Fitting a nanobody to a helical face of a PIN family protein

A protein surface that mixes greasy side chains with charged and polar ones poses an awkward problem: a binder must cover the hydrocarbon without burying polar groups unpartnered. The target here, a putative bacterial toxin-antitoxin system toxin component of the PIN family, offered just such a surface on its helices. All structures and outcomes below came from computation, and none from experiment.

Target: MIKIILDSNVIISGIVFGGKPRELLSHIVEGRLTLYLSKFIVDEILEILKRKFKYTQPMLFAVETELLSISVIIEPDNEINYIADDEDDNKILECAVSGGCDYIISGDHHLLSIAKYESIEIKSVSDFLDTI

Starting nanobody: QVQLVEYGGGSVQAGGYLRLSCVASGSTSSIGVMGWYRQAPGKERELVASIGRNGATLYADSVKGRFTISRDNAKNTVYLQMNSLKPEDTAVYYCAAVLLGSGNWDYWGQGTQVTVSS

Folding the sequences together gives this model.
């Protein structure tokens, strides 16, 4: 089973706008991929949905329940400071390393420019969907 | 389309218990999260509990420790065990469902009345 991390914005895009990010979420829901998340990533998604997309408390509750049901929640045990001045992207790396993930999937040019961190490949949504 | 039907409402004395069930029918393979809402007279509808496909649960603070949500995916049924009932739990209880990946409560049942007398 392929183990992946999604950047918070990939998940938000799938929830709010649909498209290829929503297609990726459907693979996770159907059990074809294993999504790893941390409490930090879940909280970040909910905060953005509330602040930027004006999600109501009932909608946030539905999103939180779904995220918990389709993912493996982990608490990273090591700090990573690989990306200068980007604490949120380092949190993505921490989760991916702690979960033993195969891929990080992101639209963030900072993460994508790394291409590979240790054995973890970093891909866009489109590039990843082409490989599976 | 998905239809949700609630069962198990009724009247009970304070300190008592009830068990609600909600049966989903139709295109149920697309349902991700199921949950219970309630609406007391003169109040806004509020979330009570929710449960995902793998059994992950969330509860409103007002019912935590007293209510238990559970789910039987094979029967497309969600349950709400309500223990230590209080008069403030009196409400119409609605079953609701979220389509996979939508992040929104897309389907609602007709509701079932729960009345707790002191």
């Amino acid at each position: 089973m392929i183990k992946i991390i999604l950047d918070s914005n990939v998940i938000i895009s799938g929830i709010v706008f649909g498209g290829k990010p929503r297609e990726l979420l459907s693979h996770i829901v159907e059990g074809r991929l294993t999504l790893y998340l941390s409490k930090f990533i879940v909280d970040e998604i909910l905060e953005i949905l509330k602040r930027k997309f004006k999600y109501t408390q009932p909608m946030l509750f539905a999103v939180e329940t779904e995220l918990l049901s389709i993912s493996v929640i982990i608490e990273p045990d090591n700090e990573i400071n690989y990306i200068a001045d980007d604490e949120d992207d380092n949190k993505i790396l921490e989760c991916a390393v702690s979960g033993g993930c195969d891929y990080i999937i992101s639209g963030d040019h900072h993460l994508l420019s790394i291409a590979k961190y240790e054995s973890i490949e970093i891909k866009s949504v489109s590039d990843f969907l082409d490989t599976i | 389309q998905v239809q949700l039907v609630e069962y198990g409402g009724g009247s009970v004395q304070a300190g008592g218990y009830l068990r609600l069930s909600c049966v989903a029918s139709g295109s149920t393979s697309s349902i991700g999260v199921m949950g219970w809402y309630r609406q007391a007279p003169g109040k806004e509808r509020e979330l009570v509990a929710s449960i995902g496909r793998n059994g992950a649960t969330l509860y409103a603070d007002s019912v935590k420790g007293r209510f238990t949500i559970s789910r039987d995916n094979a029967k497309n049924t969600v349950y709400l065990q309500m223990n230590s009932l209080k008069p403030e739990d009196t409400a119409v209880y609605y079953c609701a469902a979220v389509l996979l990946g939508s992040g929104n409560w897309d389907y609602w049942g007709q509701g079932t009345q729960v009345t707790v007398s002191s």

Residues are numbered sequentially along each chain, without an antibody numbering scheme. Every substitution was made in the nanobody, on the best design so far, called the baseline. The starting nanobody could not be placed reliably on the target, so its contacts were unknown.

1. N104I swapped the polar amide of Asn104, in CDR3, for a branched hydrocarbon. Predicted binding was about flat against the baseline. The nanobody still had no dependable position, and the substitution was dropped.

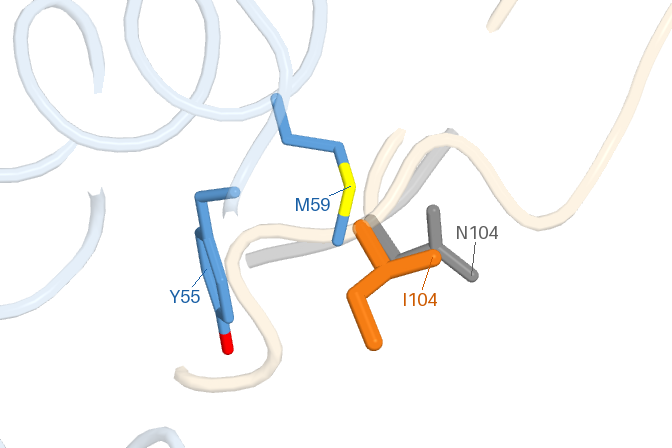
N104I near target Tyr55 and Met59, with the old side chain gray, the new one orange and target residues blue, as in all the close-ups. Each close-up shows one of several predicted models, with close polar atoms joined by dashes; only those that persist from model to model count as bonds in the text.

2. Y59A cut Tyr59, in CDR2, back to a methyl group. Modelled binding strength seemed level with the baseline, which stayed in place. The complex remained uncertain, but the result suggested that the ring had been contributing little.

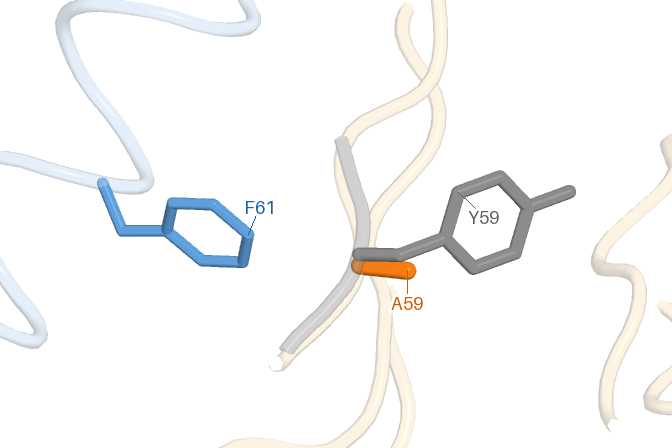
Y59A near target Phe61.

3. Y59R replaced the same tyrosine with a long, positively charged side chain. Predicted affinity was roughly conserved, and this design was also set aside. With aromatic, small and charged residues faring alike, position 59 looked tolerant, at least while the binding mode was unsettled.

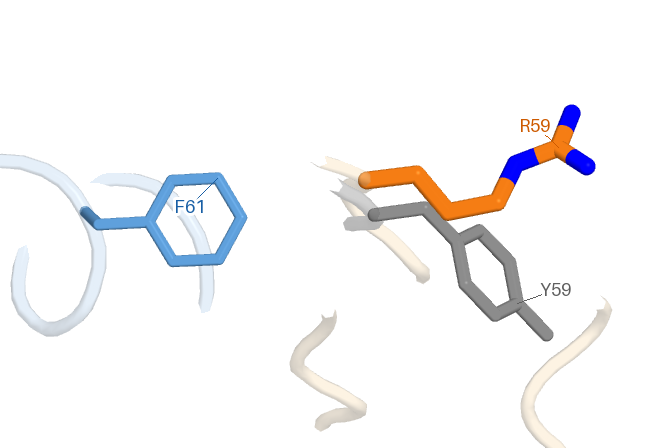
Y59R near target Phe61.

4. V33Y put a large phenolic ring in place of the compact Val33 of CDR1. Per the model, binding moved downward from the baseline. Tyrosine may have been too bulky, though no trustworthy complex was available to show a clash.

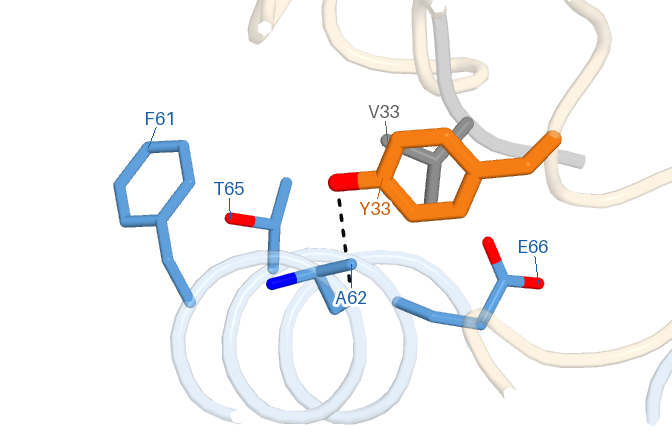
V33Y near target Phe61, Ala62, Thr65 and Glu66.

5. L58F kept Leu58 of CDR2 hydrophobic but made it flat and aromatic. The computed effect on binding was a reduction. No contacts could be assigned, but the loss hinted that shape mattered here as well as greasiness.

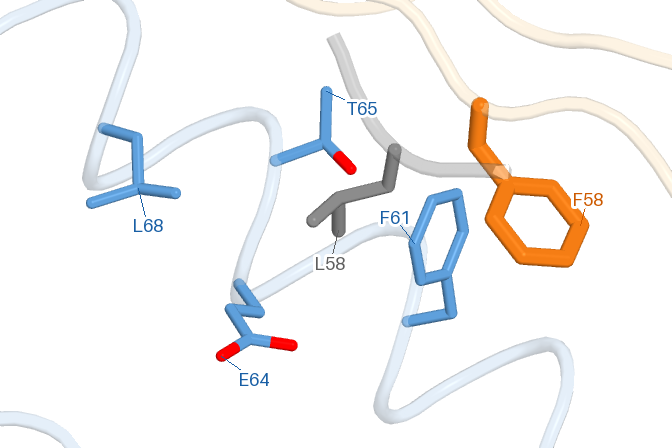
L58F near target Phe61, Glu64, Thr65 and Leu68.

6. L58Y tried another ring at that position, this one bearing a hydroxyl. Affinity was expected to decrease relative to the baseline. The placement stayed doubtful, and adding a hydrogen-bonding group had apparently not made a ring acceptable.

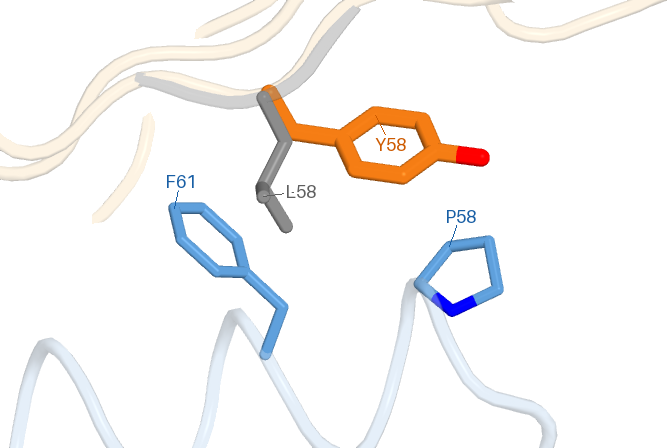
L58Y near target Pro58 and Phe61, with the old binder superimposed on the new pose.

7. N54V exchanged Asn54 in CDR2 for a nonpolar residue of similar size. Predicted binding was down against the baseline. Valine cannot make the side-chain hydrogen bonds that asparagine can, a plausible cost that the uncertain structure could not confirm.

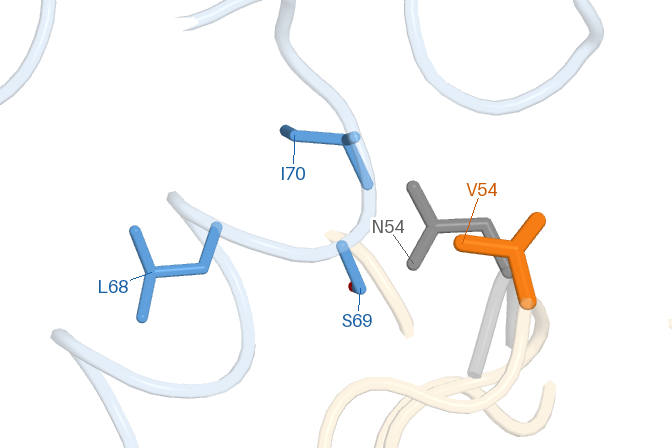
N54V near target Leu68, Ser69 and Ile70.

8. G52R added a long cationic side chain at Gly52 in CDR2, where there had been none. Modelled binding strength seemed lower than for the baseline. No reliable pose emerged, but one possibility was that the loop needed glycine's small size or flexibility.

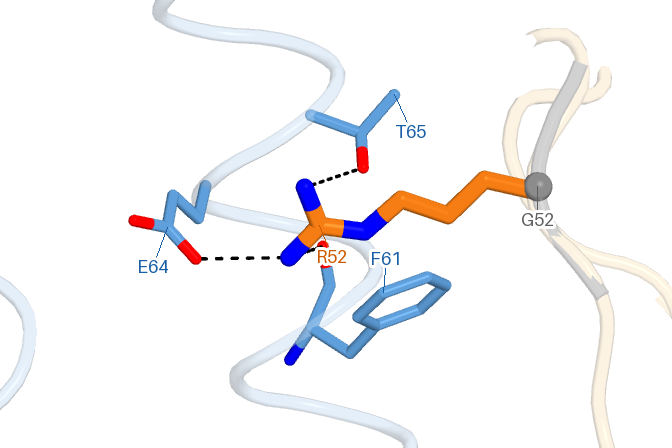
G52R near target Phe61, Glu64 and Thr65, with the old binder superimposed on the new pose.

9. V98L lengthened Val98, in CDR3, by one carbon. Predicted affinity was more or less conserved. The change seemed tolerated but did not settle the nanobody on the target, and valine stayed.

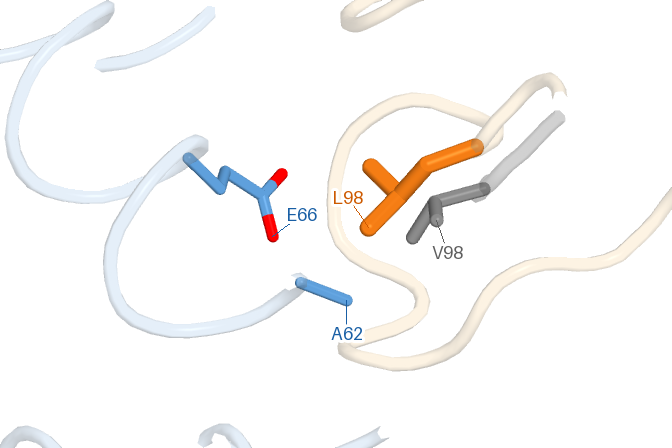
V98L near target Ala62 and Glu66.

10. V33I returned to Val33 of CDR1, keeping its branching and adding a single carbon. Per the model, binding moved downward. Since isoleucine and tyrosine had both lost to valine, space was probably limited, though this complex was also too uncertain to tell.

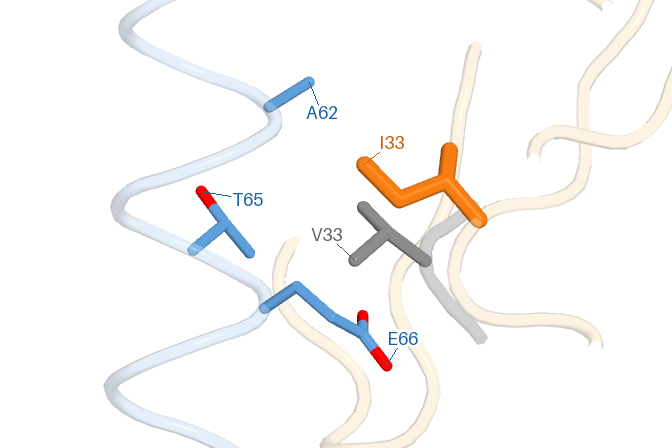
V33I near target Ala62, Thr65 and Glu66.

11. L58D gave Leu58 in CDR2 a short, negatively charged replacement. The predicted effect on binding was a reduction, again without a credible pose. Leucine had now outdone two rings and an acid, suggesting a preference for an aliphatic side chain.

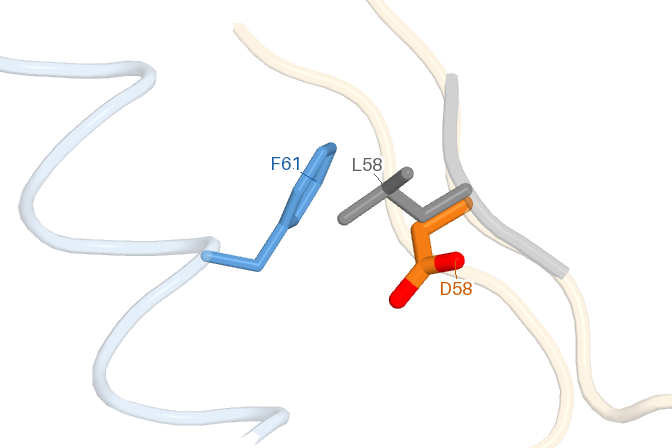
L58D near target Phe61, with the old binder superimposed on the new pose.

12. T57A removed the hydroxyl and a methyl group from Thr57, in CDR2. Affinity was expected to increase, and this design became the baseline. The nanobody could now be placed on the target, yet Ala57 made no consistent contact with it. The benefit may have been indirect, perhaps through the shape of CDR2.

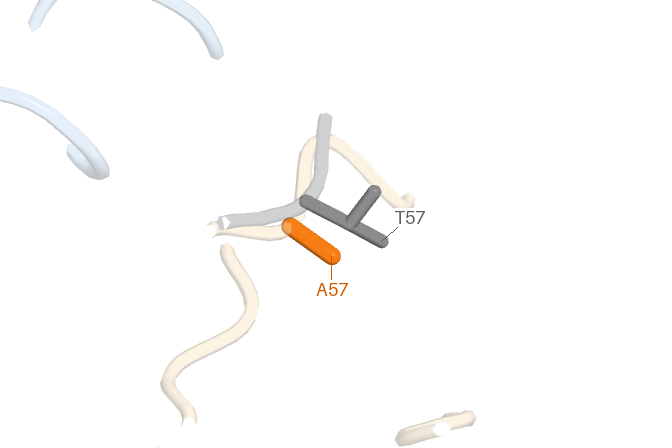
T57A, with no target residue near enough to be drawn.

13. G101V added a branched side chain at Gly101 in CDR3, whose backbone was hydrogen-bonded to target Glu66. Predicted binding was down against the T57A baseline. The reliable placement was lost, and the substitution was discarded. Valine branches right beside the backbone, which may have hindered the loop conformation needed for that bond.

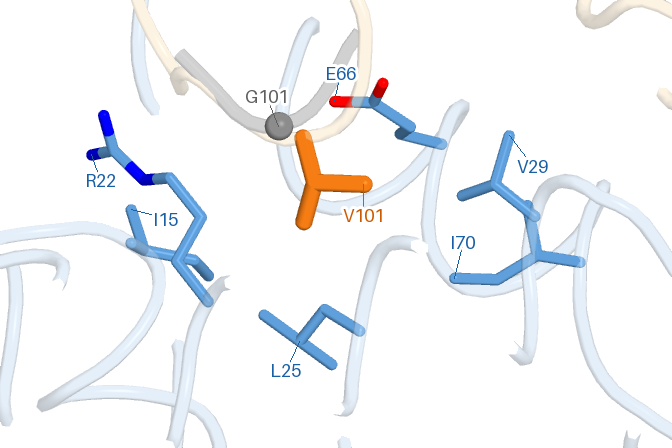
G101V near target Ile15, Arg22, Leu25, Val29, Glu66 and Ile70.

14. S102T added a methyl group to Ser102, a CDR3 residue with no regular partner on the target. Modelled binding strength seemed higher than for the baseline, and the substitution was carried forward with T57A. Thr102 only grazed target Ile15, Tyr55 and Glu66. Those contacts were too light to explain much, although threonine might also have steadied the loop.

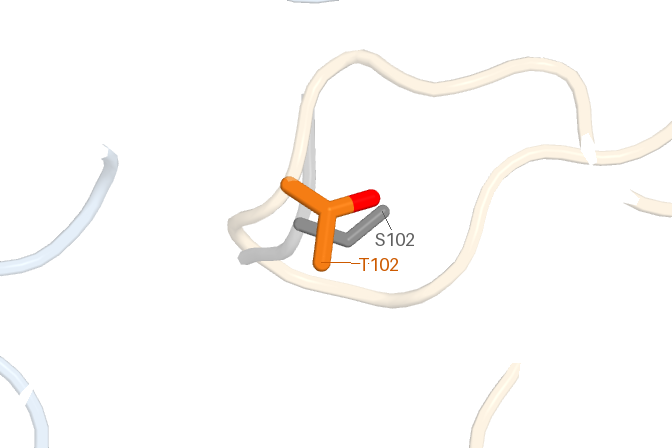
S102T, with no target residue near enough to be drawn.

15. L100H put an imidazole in place of Leu100 in CDR3, which had rested against target Val29. Predicted affinity improved, making this the new baseline. His100 kept the Val29 contact and added a hydrogen bond to target Glu66. Over in CDR2, the backbone of Arg53 and both the backbone and side chain of Asn54 gained hydrogen bonds to target Ser69. Histidine probably suited this border between hydrocarbon and charge because its ring could pack against one while donating a hydrogen bond to the other, perhaps seating the whole nanobody better.

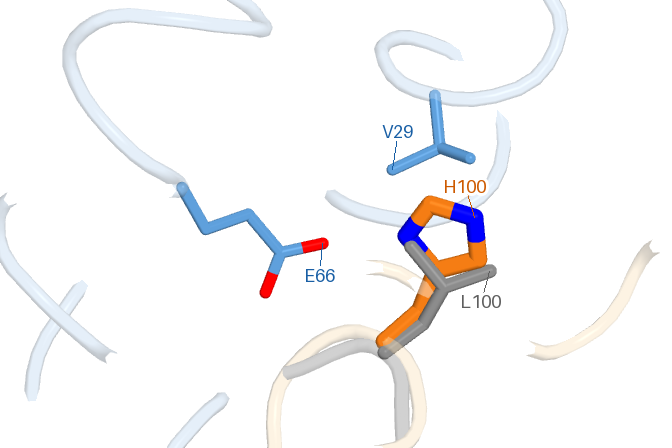
L100H near target Val29 and Glu66.

16. G101F placed an aromatic ring at Gly101 in CDR3, which still met target Glu66 through a backbone hydrogen bond. Per the model, binding moved upward, and the substitution joined the baseline. Phe101 preserved that bond and nestled against target Arg22, Leu25, Val29, Glu66 and Ile70. The ring likely covered a hydrophobic patch that glycine had left open, including the carbon stems of the two charged residues. Unlike valine, phenylalanine branches away from the backbone and has a long reach, though valine had been tested on an earlier baseline, so the comparison was imperfect.

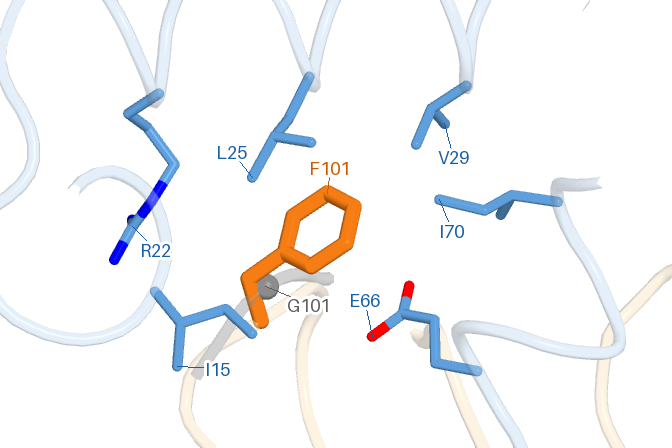
G101F near target Ile15, Arg22, Leu25, Val29, Glu66 and Ile70.

17. G52E introduced an acidic side chain at Gly52 in CDR2, which had lightly brushed target Thr65 and Ser69. The computed effect on binding was a large reduction. The nanobody no longer had a dependable position, and the baseline was retained. Repulsion from target Glu66 may have contributed, but positively charged arginine had also lost here, so a lack of room or a need for glycine's flexibility better fitted both results.

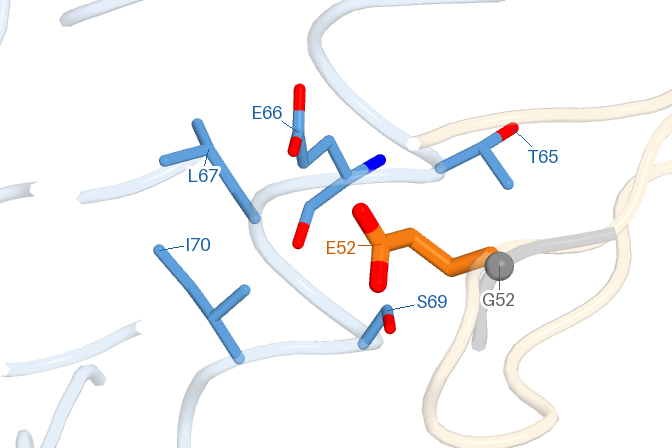
G52E near target Thr65, Glu66, Leu67, Ser69 and Ile70, with the variant superimposed on the earlier design's pose.

The best overall was design 16, carrying T57A+L100H+G101F+S102T. Its predicted binding was far better than that of the starting nanobody, and its interface was modelled with confidence.

Final nanobody: QVQLVEYGGGSVQAGGYLRLSCVASGSTSSIGVMGWYRQAPGKERELVASIGRNGAALYADSVKGRFTISRDNAKNTVYLQMNSLKPEDTAVYYCAAVLHFTGNWDYWGQGTQVTVSS

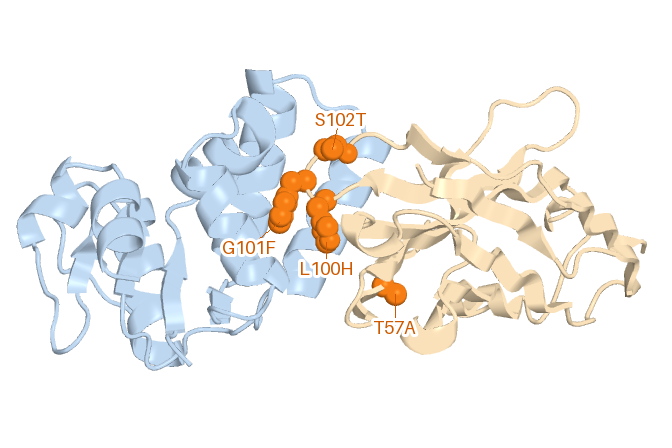
The final complex, with the target pale blue, the binder pale orange and the side chains that differ from the start shown as orange spheres.

The predictions favored a binder that covered this target's exposed hydrocarbon while supplying partners for Thr65, Glu66 and Ser69. In CDR3, that meant an aromatic ring at position 101 for the target patch around Leu25, Val29 and Ile70, and histidine at 100 to span Val29 and Glu66. Both residues hydrogen-bonded to Glu66, Phe101 through its backbone. In CDR2, binder Asn54 and the backbone of Arg53 bonded to target Ser69, while binder Ser50 bonded to Thr65.

Close packing made up the rest. Binder Leu58 lay across target Phe61, Glu64, Thr65 and Leu68, and binder Val33 against Thr65 and Glu66. Binder Ala56 met target Leu68 and Ser69, framework Leu47 met Pro58 and Phe61, and Val98 met Ala62. Binder Trp105 covered target Pro58 and Ala62 and hydrogen-bonded to the Pro58 backbone. Ala57 and Thr102 were also favored in the binder, despite little or no direct contact.

The predictions argued against enlarging binder Val33, replacing Leu58 with a ring or an acid, putting valine at 54 or 101 and, most strongly, putting glutamate at 52, where glycine beat both charged alternatives. Most of those losses came before the complex could be modelled reliably, so the structural reasons for them remained inferences.